Variants of a minibinder against an Asp23/Gls24 family protein

The target was an Asp23/Gls24 family envelope stress response protein from Veillonellaceae.

Target sequence: MDRNNERFSYVVRSAAVADVVQAAVKTVSYVALCDTRRVRVRQRENEAVVTIRIAVQEGKSVRTAALQVQQAAVRALQSLPTATRWTVQVNVEDLFPEAAG

Starting binder sequence: SMSEKEIKERAEKIRKRLIEVFGPLGLEFQGSSIDEEGNEVYYFYDAERDIRFKVVLKDGRLEVEFNDPKRGINAKVKVPDLS

Predicted complex (target, then binder):
Amino acid sequence: MDRNNERFSYVVRSAAVADVVQAAVKTVSYVALCDTRRVRVRQRENEAVVTIRIAVQEGKSVRTAALQVQQAAVRALQSLPTATRWTVQVNVEDLFPEAAG
Amino acid sequence: SMSEKEIKERAEKIRKRLIEVFGPLGLEFQGSSIDEEGNEVYYFYDAERDIRFKVVLKDGRLEVEFNDPKRGINAKVKVPDLS
């Protein structure tokens, strides 16, 4: 049983950060994130940089989709019980076809 | 070698494709070059947002690199077909 005494804040593991981000990204239309391996977290004492690698559906604005991903991820991370300053970077690495329809 | 007119015509087609893929941007054609593999390369800039594009025409496709460092958004994609 471990009570955390460090500076009265919780340390959030990188795997938990990636899970939170993945859930947030799933709320964004026209974007694909295969699994948590597409979310990289670099944490330091008071700050963290989260890099999200995504694909965007063909026919949709890549920039708009990427901004929406960034916004959703920041909101989700800011709900975590930590004083960490979150920086979210989004890399669009692929396009995927629009579903027939 | 291509004439200046031919380069500008191709740049305009690419500009329209970039807007279609990346969204409405105030893209200004900055110039072209030939890379070490002989592929045509086209450069664009959005001064309002300080966003740069590098486009390589290879095998009838666009290989596009987009960088928006102020927002932390980057893209490197291949556009499936020009036609």

All structures and binding effects described here, however plausible, were computed rather than measured.

Round 1. The binder changes F66D and V77K gave much weaker computed binding than the starting design. F66 had rested against target R63, and V77 against target V92, D94 and L95; the variant could not be placed reliably. Charging these nonpolar strand positions probably disrupted packing, although neither change was tested separately here.

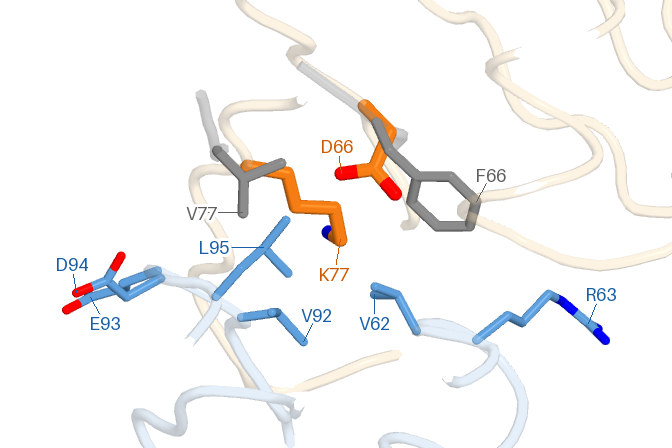
F66D and V77K overlaid on the earlier pose near target R63, V92, D94 and L95, with old side chains gray, new ones orange and target residues blue. Only one of the repeated predictions is pictured each time, with dashes for its possible hydrogen bonds; the text counts only contacts that most of the models share.

Round 2. Following V79F, the binder was predicted to bind more strongly. V79, on the binder's fifth strand, had made no persistent contact, whereas F79 reached target L95. The larger ring plausibly buried more nonpolar surface. This variant became the running best.

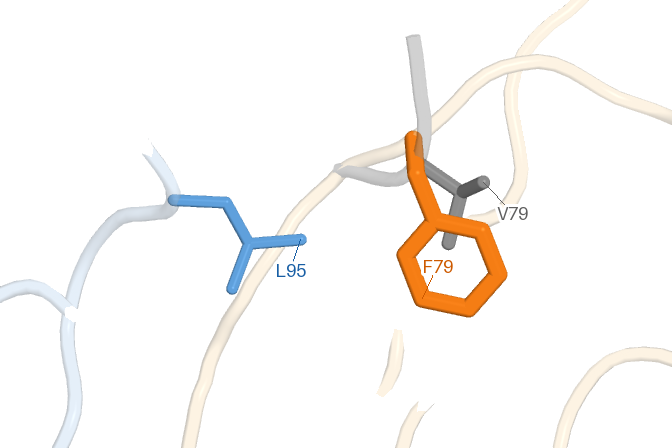
V79F beside target L95.

Round 3. F22W and N74M were examined together, and predicted binding was greatly diminished. F22, in the first helix, had touched target V62 and hydrogen-bonded through its backbone to S61. Binder N74 had paired backbones with target V90 and V92 and hydrogen-bonded to N91. No dependable pose remained, perhaps because of tryptophan's bulk or the loss of asparagine's amide.

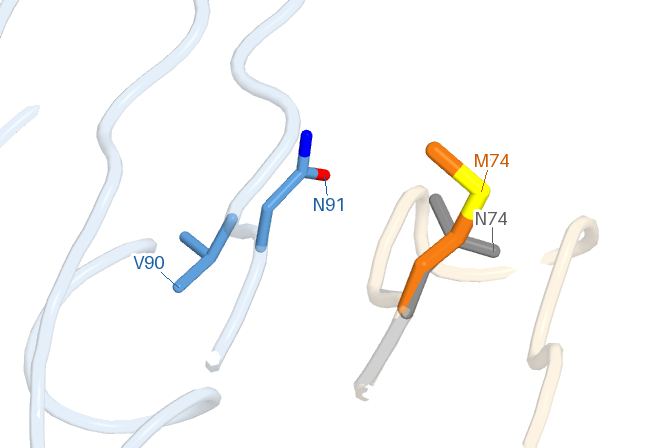
N74M beside target V90 and N91.

Round 4. With R71A and I73F installed, the design was modelled as a far inferior binder. Loop residue R71 had contacted target L67 and Q70, while I73 lay against A66 and L67 of the target helix. The variant's placement was uncertain. Any relief of repulsion between R71 and target R63 was apparently outweighed by lost packing or crowding.

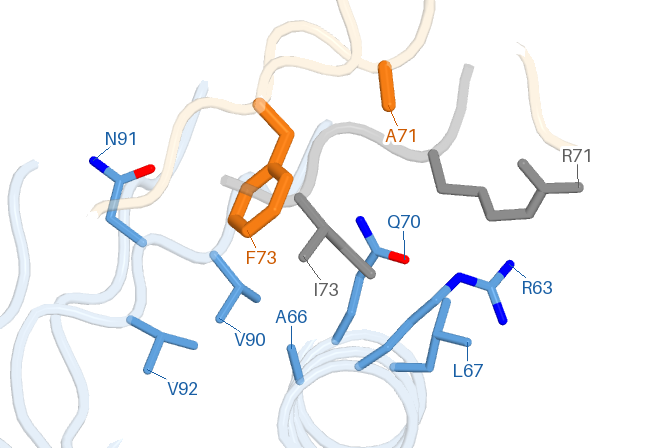
R71A and I73F overlaid on the earlier pose near target R63, A66, L67 and Q70.

Round 5. Much weaker binding was computed for F22Y alone. Y22 kept both the backbone hydrogen bond to target S61 and the packing against V62, so the contacts did not explain the loss. The added hydroxyl may have been costly to bury.

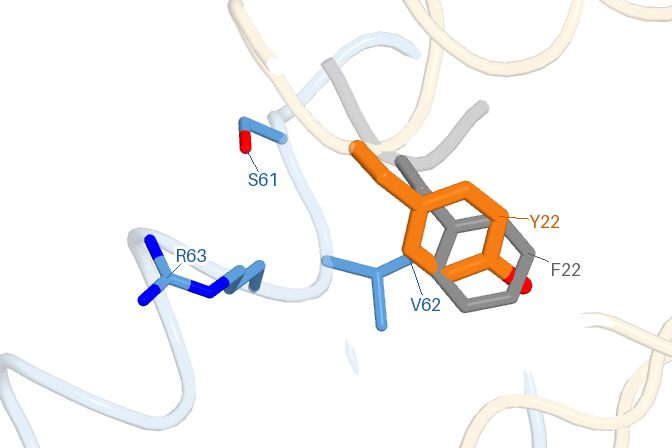
F22Y beside target S61, V62 and R63.

Round 6. After R71I and A75L, the binder was expected to bind far more weakly. R71 had met target L67 and Q70, and the small A75 side chain had sat against target V92. No convincing complex emerged. Leucine may have lacked room, but the loss of R71 could also have been responsible.

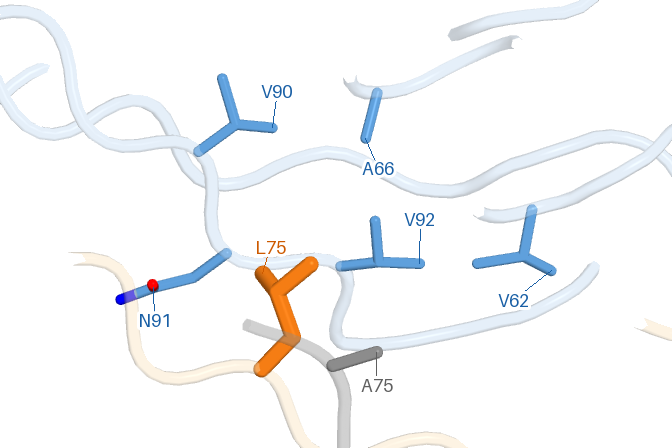
A75L overlaid on the earlier pose near target V62, A66 and V92.

Round 7. I73A was tested alone and sharply reduced predicted binding. I73 had covered target A66 and L67, and with alanine the binder had no well-defined position. This suggested that a substantial hydrophobic side chain was needed against the target helix.

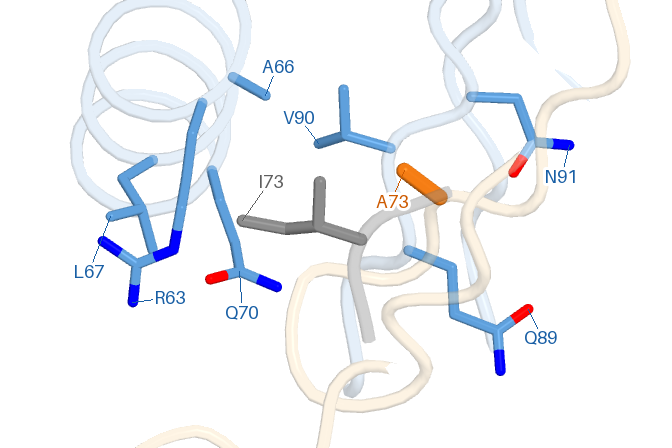
I73A overlaid on the earlier pose near target A66 and L67.

Round 8. Carrying I51D and N74R, the design was predicted to be a much poorer binder. I51, on the third strand, had touched target R63, and N74 had hydrogen-bonded to target V90, N91 and V92. Although aspartate could in principle attract R63, no reliable pose was obtained, and the effects of the two changes could not be separated.

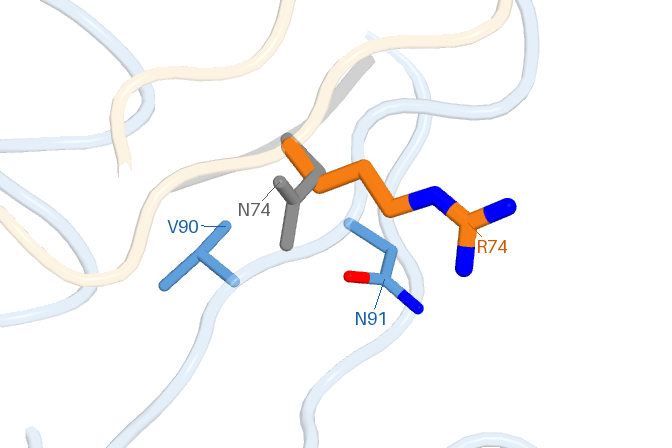
N74R beside target V90 and N91.

Round 9. For F22Y with K76I, computed binding was much weaker. F22 had contacted target S61 and V62, and K76 had paired backbones with target V92; the variant's binding mode was unresolved. Since F22Y had been damaging alone, the round said little about isoleucine at position 76.

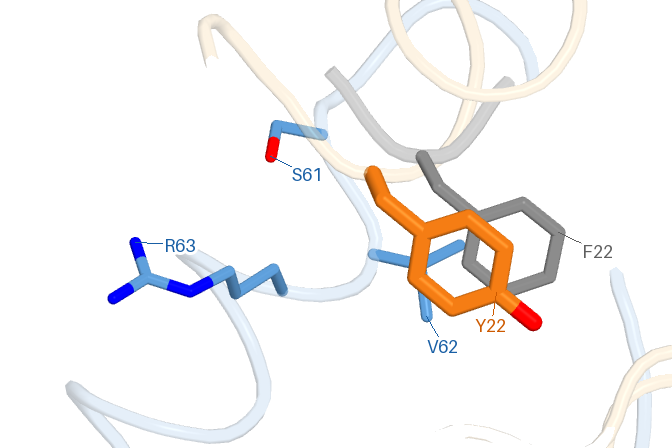
F22Y near target S61, V62 and R63.

Round 10. Following G72H and V77L, the binder was predicted to hold the target more tightly. H72 kept glycine's backbone pairing with target V90 and added packing against T87 and Q89. Binder L77 retained valine's contacts with target V92 through L95 and also reached V62. Either change could have helped by extending the packed surface, and both joined V79F in the running best.

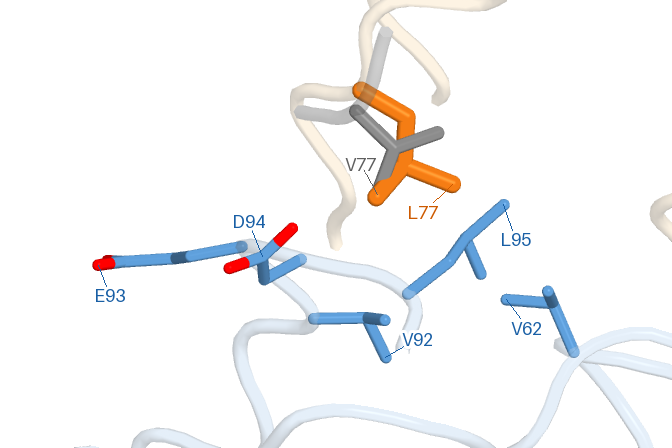
V77L among target V62, V92, E93, D94 and L95.

Round 11. I73V and L77Y were examined, and modelled binding fell steeply. I73 had lain against target A66 and L67, and L77 between target V62 and the V92 to L95 stretch. The variant found no trustworthy pose. Valine may have underfilled the first site, or tyrosine overfilled the second.

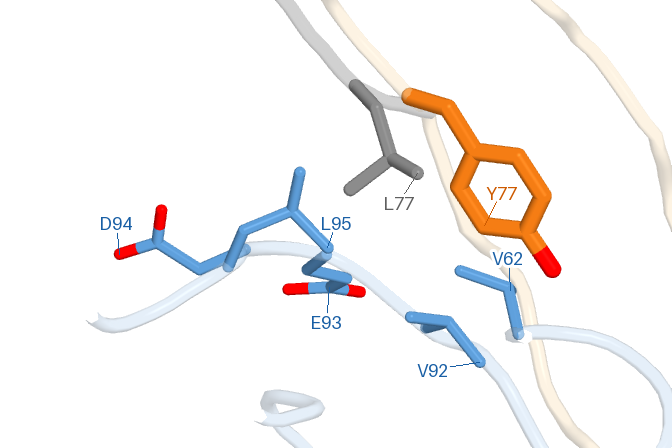
L77Y overlaid on the earlier pose near target V62, V92 and L95.

Round 12. With D68E and K76R installed, the design was a superior binder in the prediction. E68, on the fourth strand, preserved the salt bridge to target R63, and R76 preserved the backbone pairing with target V92, while binder I51 lost contact with R63. These contacts left the gain unexplained, though the longer glutamate may have met R63 more comfortably. Both changes entered the running best.

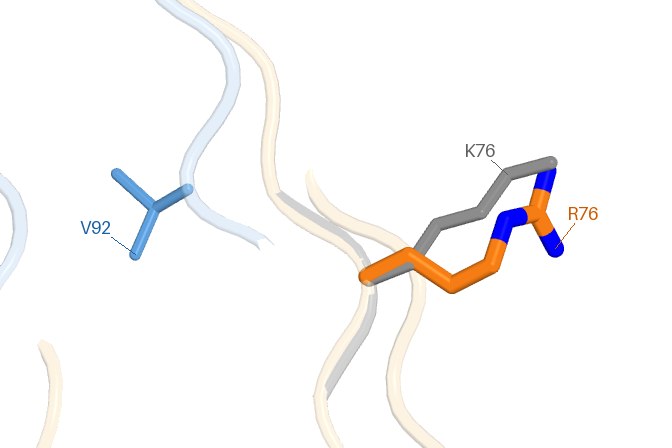
K76R beside target V92.

Round 13. Essentially unaltered binding was computed for R49N with H72N. Loop residue R49 had placed a like charge near target R63, which N49 only grazed. N72 kept the contacts with target Q89 and V90 but not T87, and binder I51 again touched R63. Reduced repulsion may have offset lost packing, or neither may have mattered much. The changes were not carried forward.

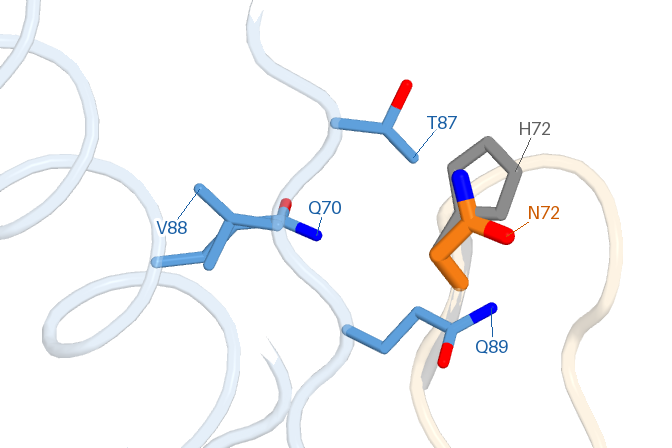
H72N beside target Q70, T87, V88 and Q89.

Round 14. After H72S and F79W, the binder was expected to bind much more weakly. S72 retained target Q89 and V90 but lost T87. W79 settled against target L95, which F79 by then scarcely reached, while binder L77 lost target V62. Because losing T87 had been tolerated in round 13, disturbed packing around L77 was a plausible cause, though neither change was isolated.

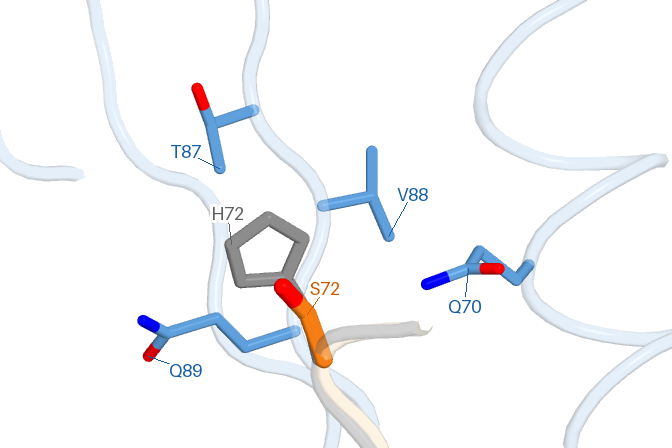
H72S beside target Q70, T87, V88 and Q89.

Round 15. L77K was examined alone, and predicted binding was greatly diminished. K77 still touched target E93 and D94 but gave up leucine's contacts with V62, V92 and L95. Placing a positive charge near the acidic residues apparently could not replace that hydrophobic packing.

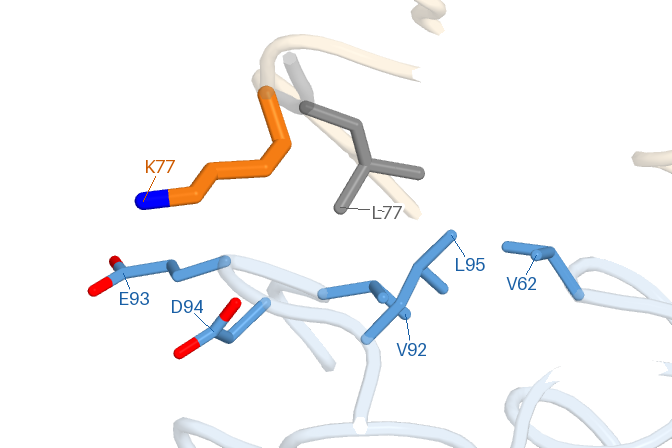
L77K among target V62, V92, E93, D94 and L95.

Round 16. With N74R and the reversion R76K, the design was modelled as a far inferior binder. Both positions kept their backbone pairing, but R74 merely leaned on target N91, to which N74 had hydrogen-bonded. Binder V21 and F22 also lost their hold on target S61 and V62, while new contacts formed from binder F66 to target V62 and from binder H72 to target Q89. This suggested a shift that drew the first helix away from the target.

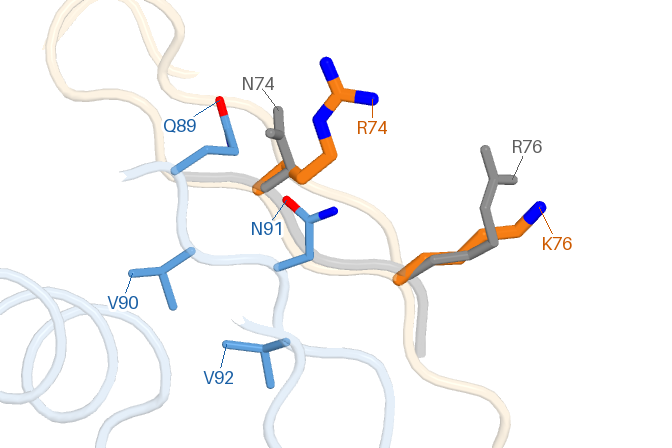
N74R and R76K beside target Q89, V90, N91 and V92.

The best design overall was that of round 12, which carried D68E, G72H, K76R, V77L and V79F. It was predicted to bind far better than the starting design, with a confidently modelled interface.

Final binder sequence: SMSEKEIKERAEKIRKRLIEVFGPLGLEFQGSSIDEEGNEVYYFYDAERDIRFKVVLKDGRLEVEFNEPKRHINARLKFPDLS

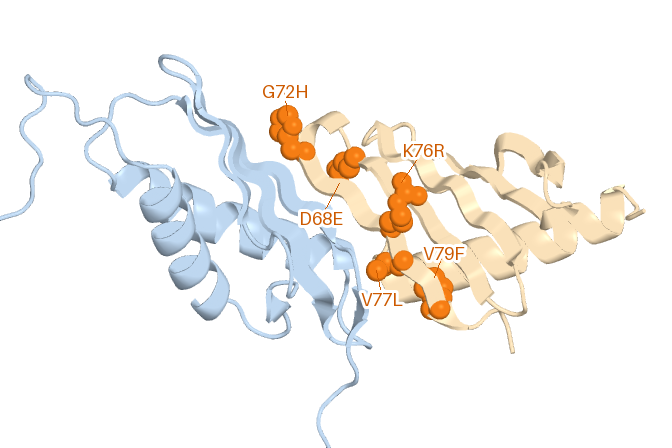
The final complex, with the target pale blue, the binder pale orange and side chains that differ from the start as orange spheres.

The predictions favored a binder strand that paired with target V90 and V92 through the backbones of positions 72, 74 and 76, with hydrophobic side chains of suitable size alongside. These were isoleucine at 73 against target A66 and L67, alanine at 75 against target V92, and leucine at 77 against target V62, V92 and L95. Beyond that strand, they favored phenylalanine at 22 against target V62 and an acidic residue at 68 facing target R63. Support for binder E68, H72, N74, A75 and R76 came only from paired changes. F79 helped when introduced, but its contact was marginal in the final design.

Single changes argued against tyrosine at 22, alanine at 73 and lysine at 77. With less certainty, the predictions also disfavored replacing binder F66, R71 or N74, resizing I73 to valine or phenylalanine, and placing side chains bulkier than the final ones at 75, 77 or 79.